The starting design is an 83-residue minibinder set against a bacterial protein, L-asparaginase/Glu-tRNA(Gln) amidotransferase subunit D.

Target sequence: MHRVHLITTGGTIEKRYVEQDGSMENTVPQIRRCLSMLRLPDTAITVEELMNIDSLVMTNDHRKLIAERVLAQATEGTPVLVTHGTDTVVETGKVVAETLAQHSAAATVPVVFTGAMTPFGIEGSDALQNLTEALLATRMLPGGVYLAFHGQVFPIANVRKDRENSRFLRID

Starting design: GERARRRASTFEWTMRDGRWILKERALILDLEWDPDRDEWVATGVRVYEYEYEGGRDPFDEREVPYDEDELERALALYNRRRR

In silico complex, binder last:
Amino acid sequence: MHRVHLITTGGTIEKRYVEQDGSMENTVPQIRRCLSMLRLPDTAITVEELMNIDSLVMTNDHRKLIAERVLAQATEGTPVLVTHGTDTVVETGKVVAETLAQHSAAATVPVVFTGAMTPFGIEGSDALQNLTEALLATRMLPGGVYLAFHGQVFPIANVRKDRENSRFLRID
Amino acid sequence: GERARRRASTFEWTMRDGRWILKERALILDLEWDPDRDEWVATGVRVYEYEYEGGRDPFDEREVPYDEDELERALALYNRRRR
């Protein structure tokens, strides 16, 4: 049985496009609908709905709370996936990496961040792709903090958002 | 005190009659902050089981009895942020 702890924090990956009125809603987490599109035998996912906020308005206290929750699961040996808004996901990932570096018991599990540029339910959305790839990454990566996005996996220390092209780039 | 409602959910997949079904077991906690104990205390607990298919809203929902060990683990999860 592969076990993953999924912490949800908000962002476009959490939004549902409502075709009847064309609106996008940030108040109803979409993770369970995304998960129902997948086929993951011998997998159990525990979801912790920690917050649902725009990453641009996230405070350092929010990022520290995310890090505390990640640490609690990582010290039990459970891989962690975090869904997060893309604008400041790298900032949160670095706070998490700093926190985990202070606790050797957490060093053995991967922590994978992901998000989306386009909400689930819109044709061409990257939400299901990124979630699927991040879930797979939790089975394959060594201990560390990563971003899984658009078919790539970046160590969190070596990535930045390219806002002009709606993508992430490796940096050295 | 301070009050909150939290959902702690576990998801697994099963195949039934040739269809892949996502199953959720959702523990719904009503919480009150106890300043004397510096922790959240459960004032209400409900457990629901849901079934999903194909990215749609759940097609089945039922309330089921809760498990005391499950409740203790969920409370420990939320109280760990303070300790």

The binder's first strand pairs with a target strand, Ser9 and Phe11 making backbone hydrogen bonds to target Val47 and Ile45. Other binder side chains cover the neighbouring target helix around Arg32, Leu35 and Ser36, while the binder's helix reaches target Glu48 and Arg69. Every structure and binding outcome here is predicted by computation, not measured. Mutations are always in the binder, and each candidate is compared with the parent sequence, the best design up to that point.

What does L77Y do? Leu77, in the binder's helix, rests against target Glu48 and Arg69.

Result: Predicted binding is about the same, and the parent stays. Tyrosine keeps both contacts and adds a hydrogen bond to Glu48, but binder Asp57 loses its salt bridge to target Arg16.

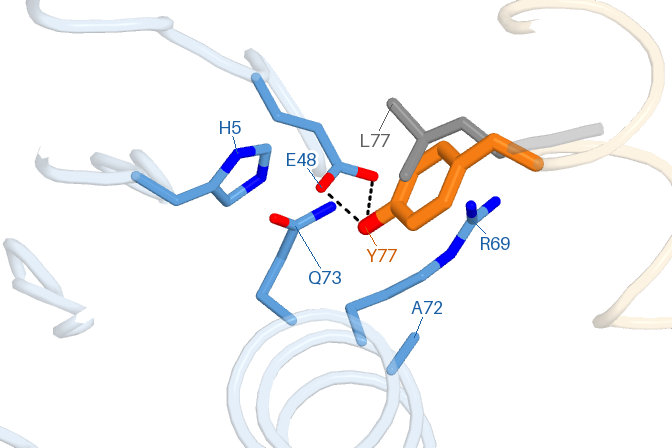
L77Y near target Glu48 and Arg69, with the old side chain gray, the new one orange and target residues blue. These views use one predicted model apiece and draw its polar contacts as dashes; some don't hold up in repeat predictions, and the text doesn't count them.

How does F11V+L77N fare? Phe11 lies against target Arg32, Leu35 and Val47, and Leu77 against Glu48 and Arg69.

Result: This is a better predicted binder and becomes the parent sequence. Val11 keeps the backbone bond to target Ile45 and now packs against it, while Asn77 hydrogen-bonds to Arg69. Valine suits strands and asparagine suits charged surroundings, so either mutation could be responsible.

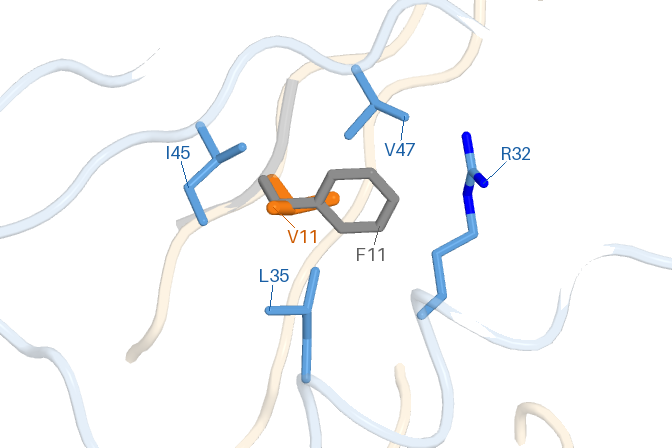
F11V among target Arg32, Leu35, Ile45 and Val47.

What about V11M+R81G? Val11 contacts target Ile45. Arg81, in the binder's tail, forms a salt bridge with target Glu48 but also lies against the like-charged Arg69.

Result: The model finds binding about as likely as before, so neither mutation is kept. Met11 reaches target Arg32 and Val47 instead of packing on Ile45. Gly81 gives up both an attraction and a repulsion, and opposing effects may cancel.

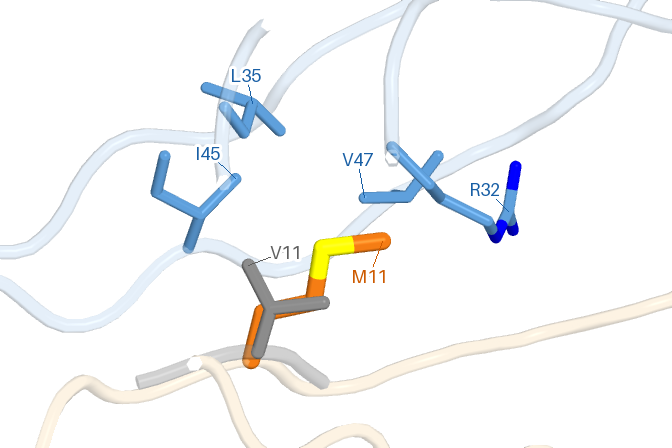
V11M with target Arg32, Leu35, Ile45 and Val47.

What happens with E24M? Glu24, on the binder's second strand, leans on target Arg32 and forms a salt bridge with it.

Result: The candidate is far less likely to bind, by the model, and is dropped. Methionine still touches Arg32 but cannot pair with its charge, which probably explains the loss.

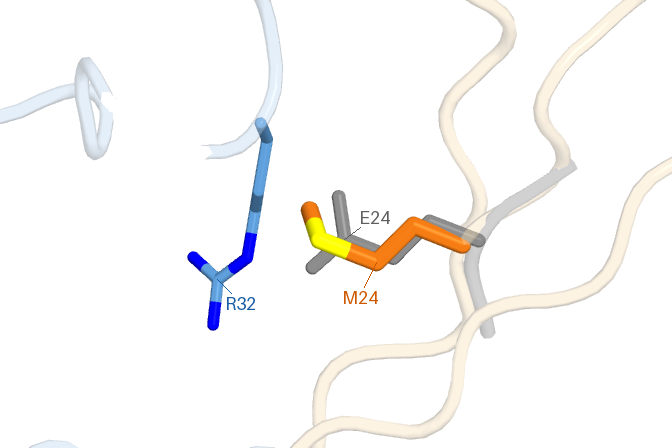
E24M beside target Arg32.

How does R80H compare? Arg80, in the tail, has no steady contact with the target.

Result: Predicted binding hardly moves, and the parent is retained. Histidine makes no steady contact either, so the interface has little reason to change.

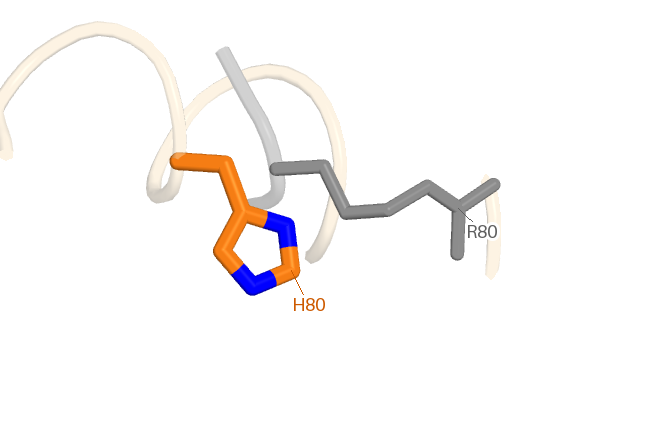
R80H, with no target residue close enough to draw.

What does A8T+L22I do? Ala8 grazes target Val47, while Leu22, on the second strand, packs against Arg32, Leu35 and Ser36.

Result: A much poorer predicted binder, it is set aside. Thr8 only brushes the target, and Ile22 keeps just Ser36. Binder Ser9 and Trp13 lose hydrogen bonds to target Arg32 and Leu35. Isoleucine branches nearer the backbone and may fit the helix less well, though the two mutations are not separated.

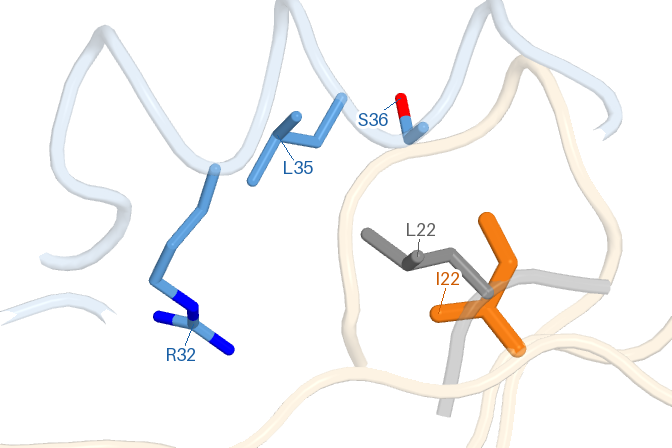
L22I facing target Arg32, Leu35 and Ser36.

How does V11F+W13I+Y52D fare? Val11 contacts target Ile45, and Tyr52 rests on Arg32. Trp13 nestles among target Leu35, Leu38, Leu40, Thr43 and Ile45, hydrogen-bonding to the backbone of Leu35 and Leu38.

Result: By the model, binding is far less likely, and the parent stands. No reliable pose emerges. Phe11 was tolerated in the starting design, so suspicion falls on the two lost aromatics, especially the tryptophan, whose bulk and ring NH isoleucine cannot replace.

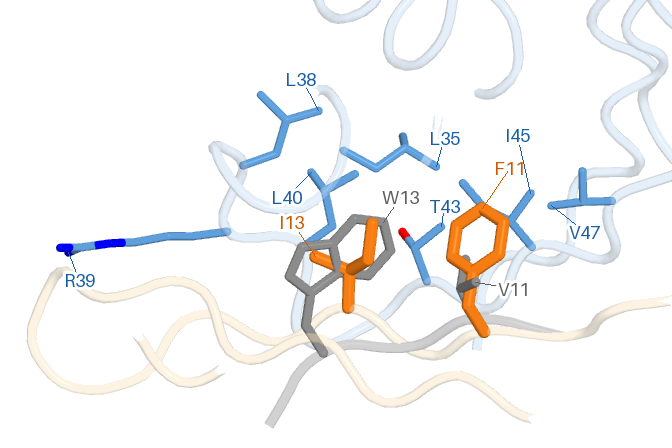
W13I and V11F laid onto the parent's pose, near target Leu35, Leu38, Leu40, Ile45 and Val47.

What about R7E+G55R? Arg7 touches target Glu49 and the like-charged Arg32. Gly55, in a loop, makes backbone hydrogen bonds to target Arg33 and Ser36.

Result: This much poorer predicted binder is discarded. Glu7 gains a salt bridge to Arg32 but sits near the negative Glu49. Arg55 loses the backbone bonds, perhaps because the loop needs glycine's flexibility to approach closely. Either mutation could be at fault.

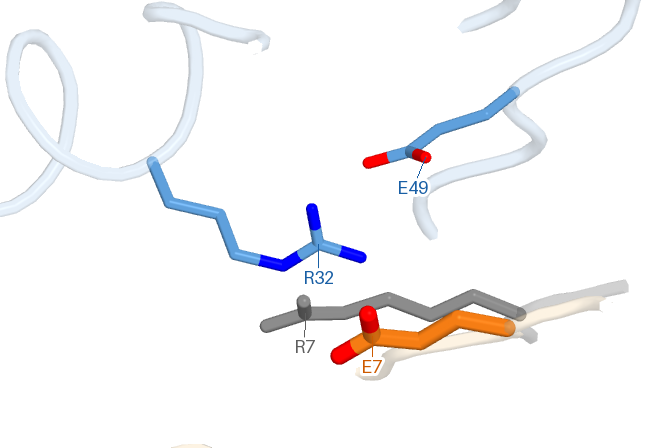
R7E between target Arg32 and Glu49.

What happens with A8I? Ala8, on the first strand, makes only glancing contact with target Val47.

Result: It is neither a better nor a poorer predicted binder, and the parent is unchanged. Binder Arg7 gains a backbone bond to target Glu49, but isoleucine itself only skims Thr46 and Val47, apparently too little to matter.

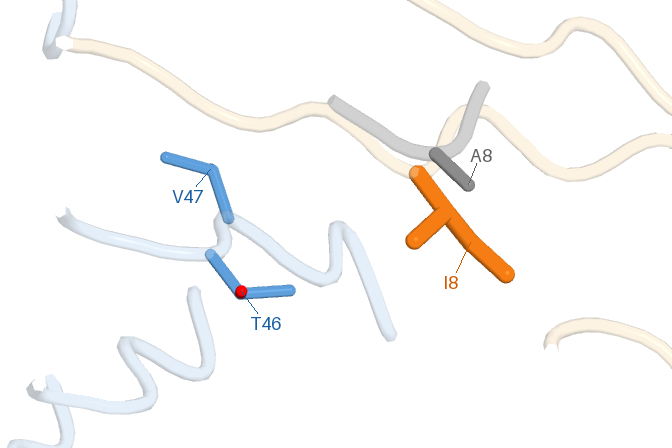
A8I near target Thr46 and Val47.

How does R7P+E24M compare? Arg7 lies against target Arg32 and Glu49, and Glu24 pairs with the charge of Arg32.

Result: The model rates it far less likely to bind and cannot place it with confidence, so it is dropped. E24M was already costly alone. Proline, lacking a backbone NH, may also disturb the strand pairing.

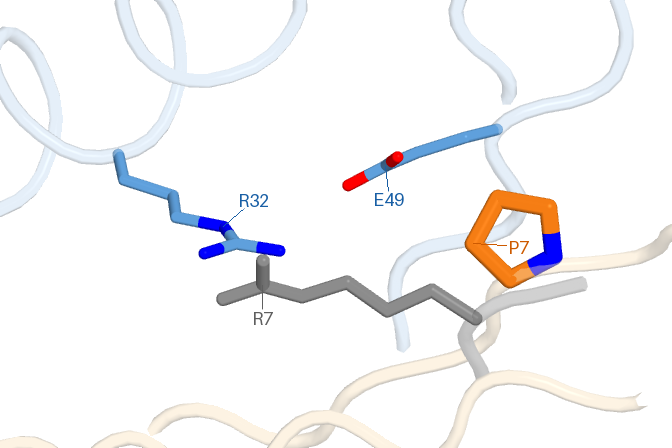
R7P with target Arg32 and Glu49.

What does E12S+L22V+R82A do? Glu12 grazes target Thr43 and Ala44, Leu22 packs against Arg32, Leu35 and Ser36, and Arg82 brushes Glu68.

Result: The parent stays, as this is a far poorer predicted binder. Ser12 and Ala82 remain marginal. Val22 keeps only Ser36, and the same Ser9 and Trp13 hydrogen bonds vanish as with Ile22. That repetition points to position 22 without proving it.

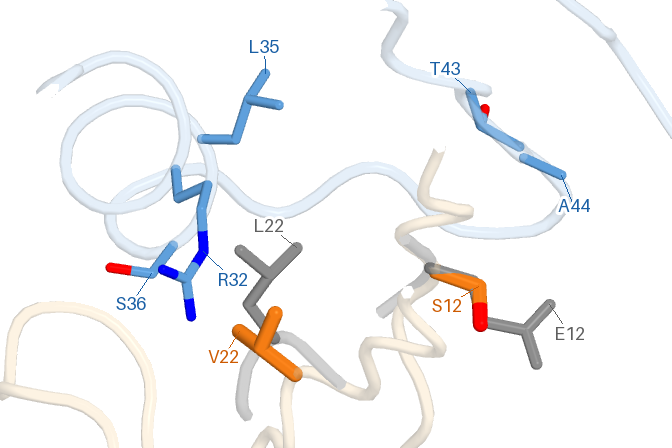
L22V and E12S near target Arg32, Leu35, Ser36, Thr43 and Ala44.

How does R6F+A8I+R80H fare? Arg6 and Arg80 have no steady target contact, and Ala8 just reaches target Val47.

Result: The candidate is more likely to bind, by the model, and takes over as the parent sequence. Phe6 packs against target Glu48, Ile8 against Thr46 and Glu48, and His80 lightly touches the helix around Arg69. Binder Arg7 now pairs with target Glu49 through both backbone and charge. A8I and R80H each did little alone, so the gain may come from Phe6 or from the combination extending the strand contact.

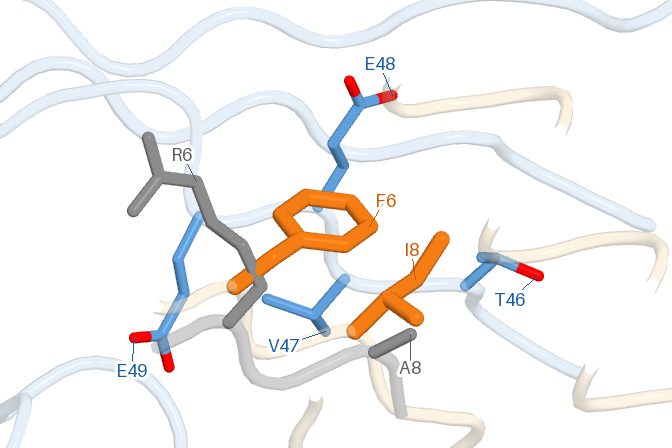
A8I and R6F along target Thr46, Val47, Glu48 and Glu49.

What about R7E+L22F+E24Q? Arg7 has a backbone bond and a salt bridge to target Glu49, and lies near Arg32. Leu22 contacts target Arg32, Leu35 and Ser36, and Glu24 forms its salt bridge with Arg32.

Result: Binding becomes far less likely in the model, and none of these is kept. Phe22 preserves leucine's contacts, but Glu7 faces Glu49 with a like charge and Gln24 merely touches Arg32. The lost charge pairs are a plausible cause, consistent with E24M.

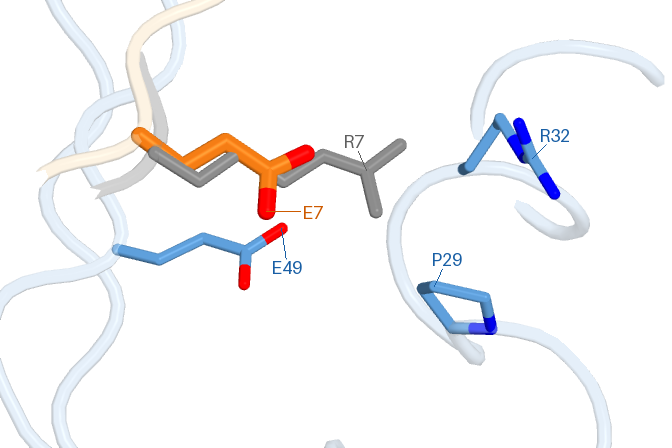
R7E near target Pro29, Arg32 and Glu49.

What happens with W13I+L22I+Y52D? Trp13 fills the hydrophobic patch around target Leu35, Leu38, Leu40 and Ile45. Leu22 covers Arg32, Leu35 and Ser36, and Tyr52 touches Arg32 and Ser36.

Result: This is a much poorer predicted binder with no dependable pose, and it is dropped. Stripping so much packing from one area probably undoes the fit, though no single mutation can be blamed.

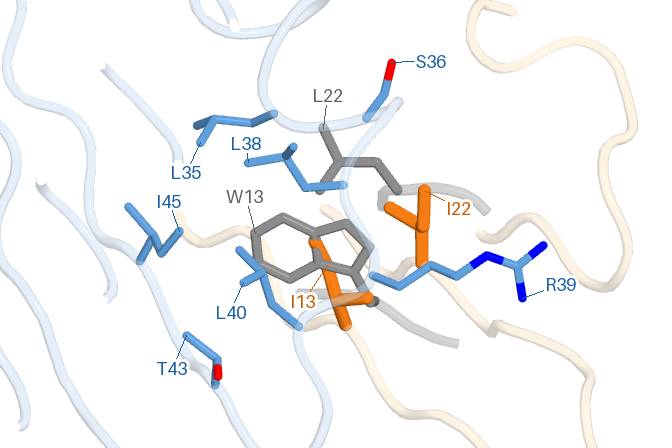
W13I and L22I near target Leu35, Ser36, Leu38, Leu40 and Ile45.

How does R81G compare? Arg81 forms a salt bridge with target Glu48, rests on Leu50 and Leu65, and sits near the positive Arg69.

Result: It is a better predicted binder and becomes the parent sequence. Gly81 hardly touches the target, but binder Arg82 now hydrogen-bonds to the backbone of target Leu50 and packs against Leu65. Glycine may relieve repulsion and let the tail settle. It brought no gain alongside V11M in an earlier parent, so the benefit may depend on context.

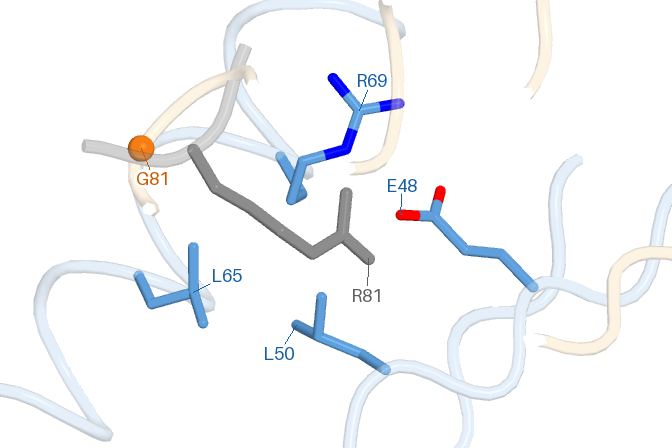
R81G among target Glu48, Leu50, Leu65 and Arg69.

The best design overall carries R6F+A8I+F11V+L77N+R80H+R81G. It is a far better predicted binder than the start, with a confidently modelled interface.

Final design: GERARFRISTVEWTMRDGRWILKERALILDLEWDPDRDEWVATGVRVYEYEYEGGRDPFDEREVPYDEDELERALANYNHGRR

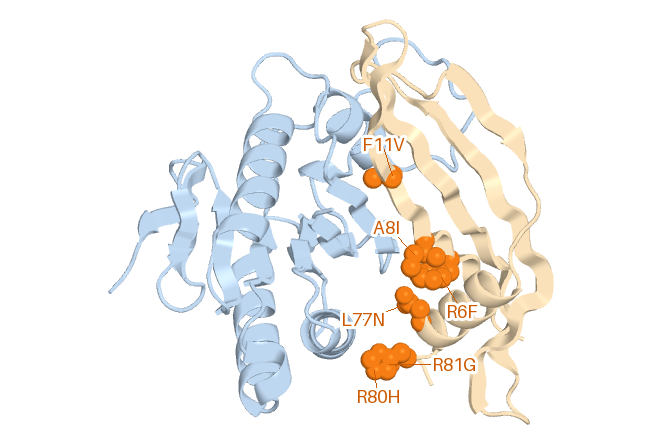
The final complex, with the target pale blue, the binder pale orange and side chains that differ from the start as orange spheres.

For this target, the predictions favor a binder strand paired with target Ile45, Val47 and Glu49 through binder positions 11, 9 and 7. Valine suits position 11, with hydrophobic side chains at 6 and 8 covering target Thr46 and Glu48. They favor keeping Trp13 in the hydrophobic patch, Leu22 and Tyr52 against the target helix, and Gly55 where the loop comes close, although these were only changed in groups. The clearest single preference is a negative charge at binder position 24, facing target Arg32. Near target Arg69, the favored arrangement has polar Asn77 and His80, followed by Gly81 and an Arg82 that reaches target Leu50 and Leu65.

The predictions argue against neutralizing Glu24 and, less conclusively, against shrinking Trp13, putting isoleucine or valine at 22, aspartate at 52 or arginine at 55, and placing glutamate or proline at 7.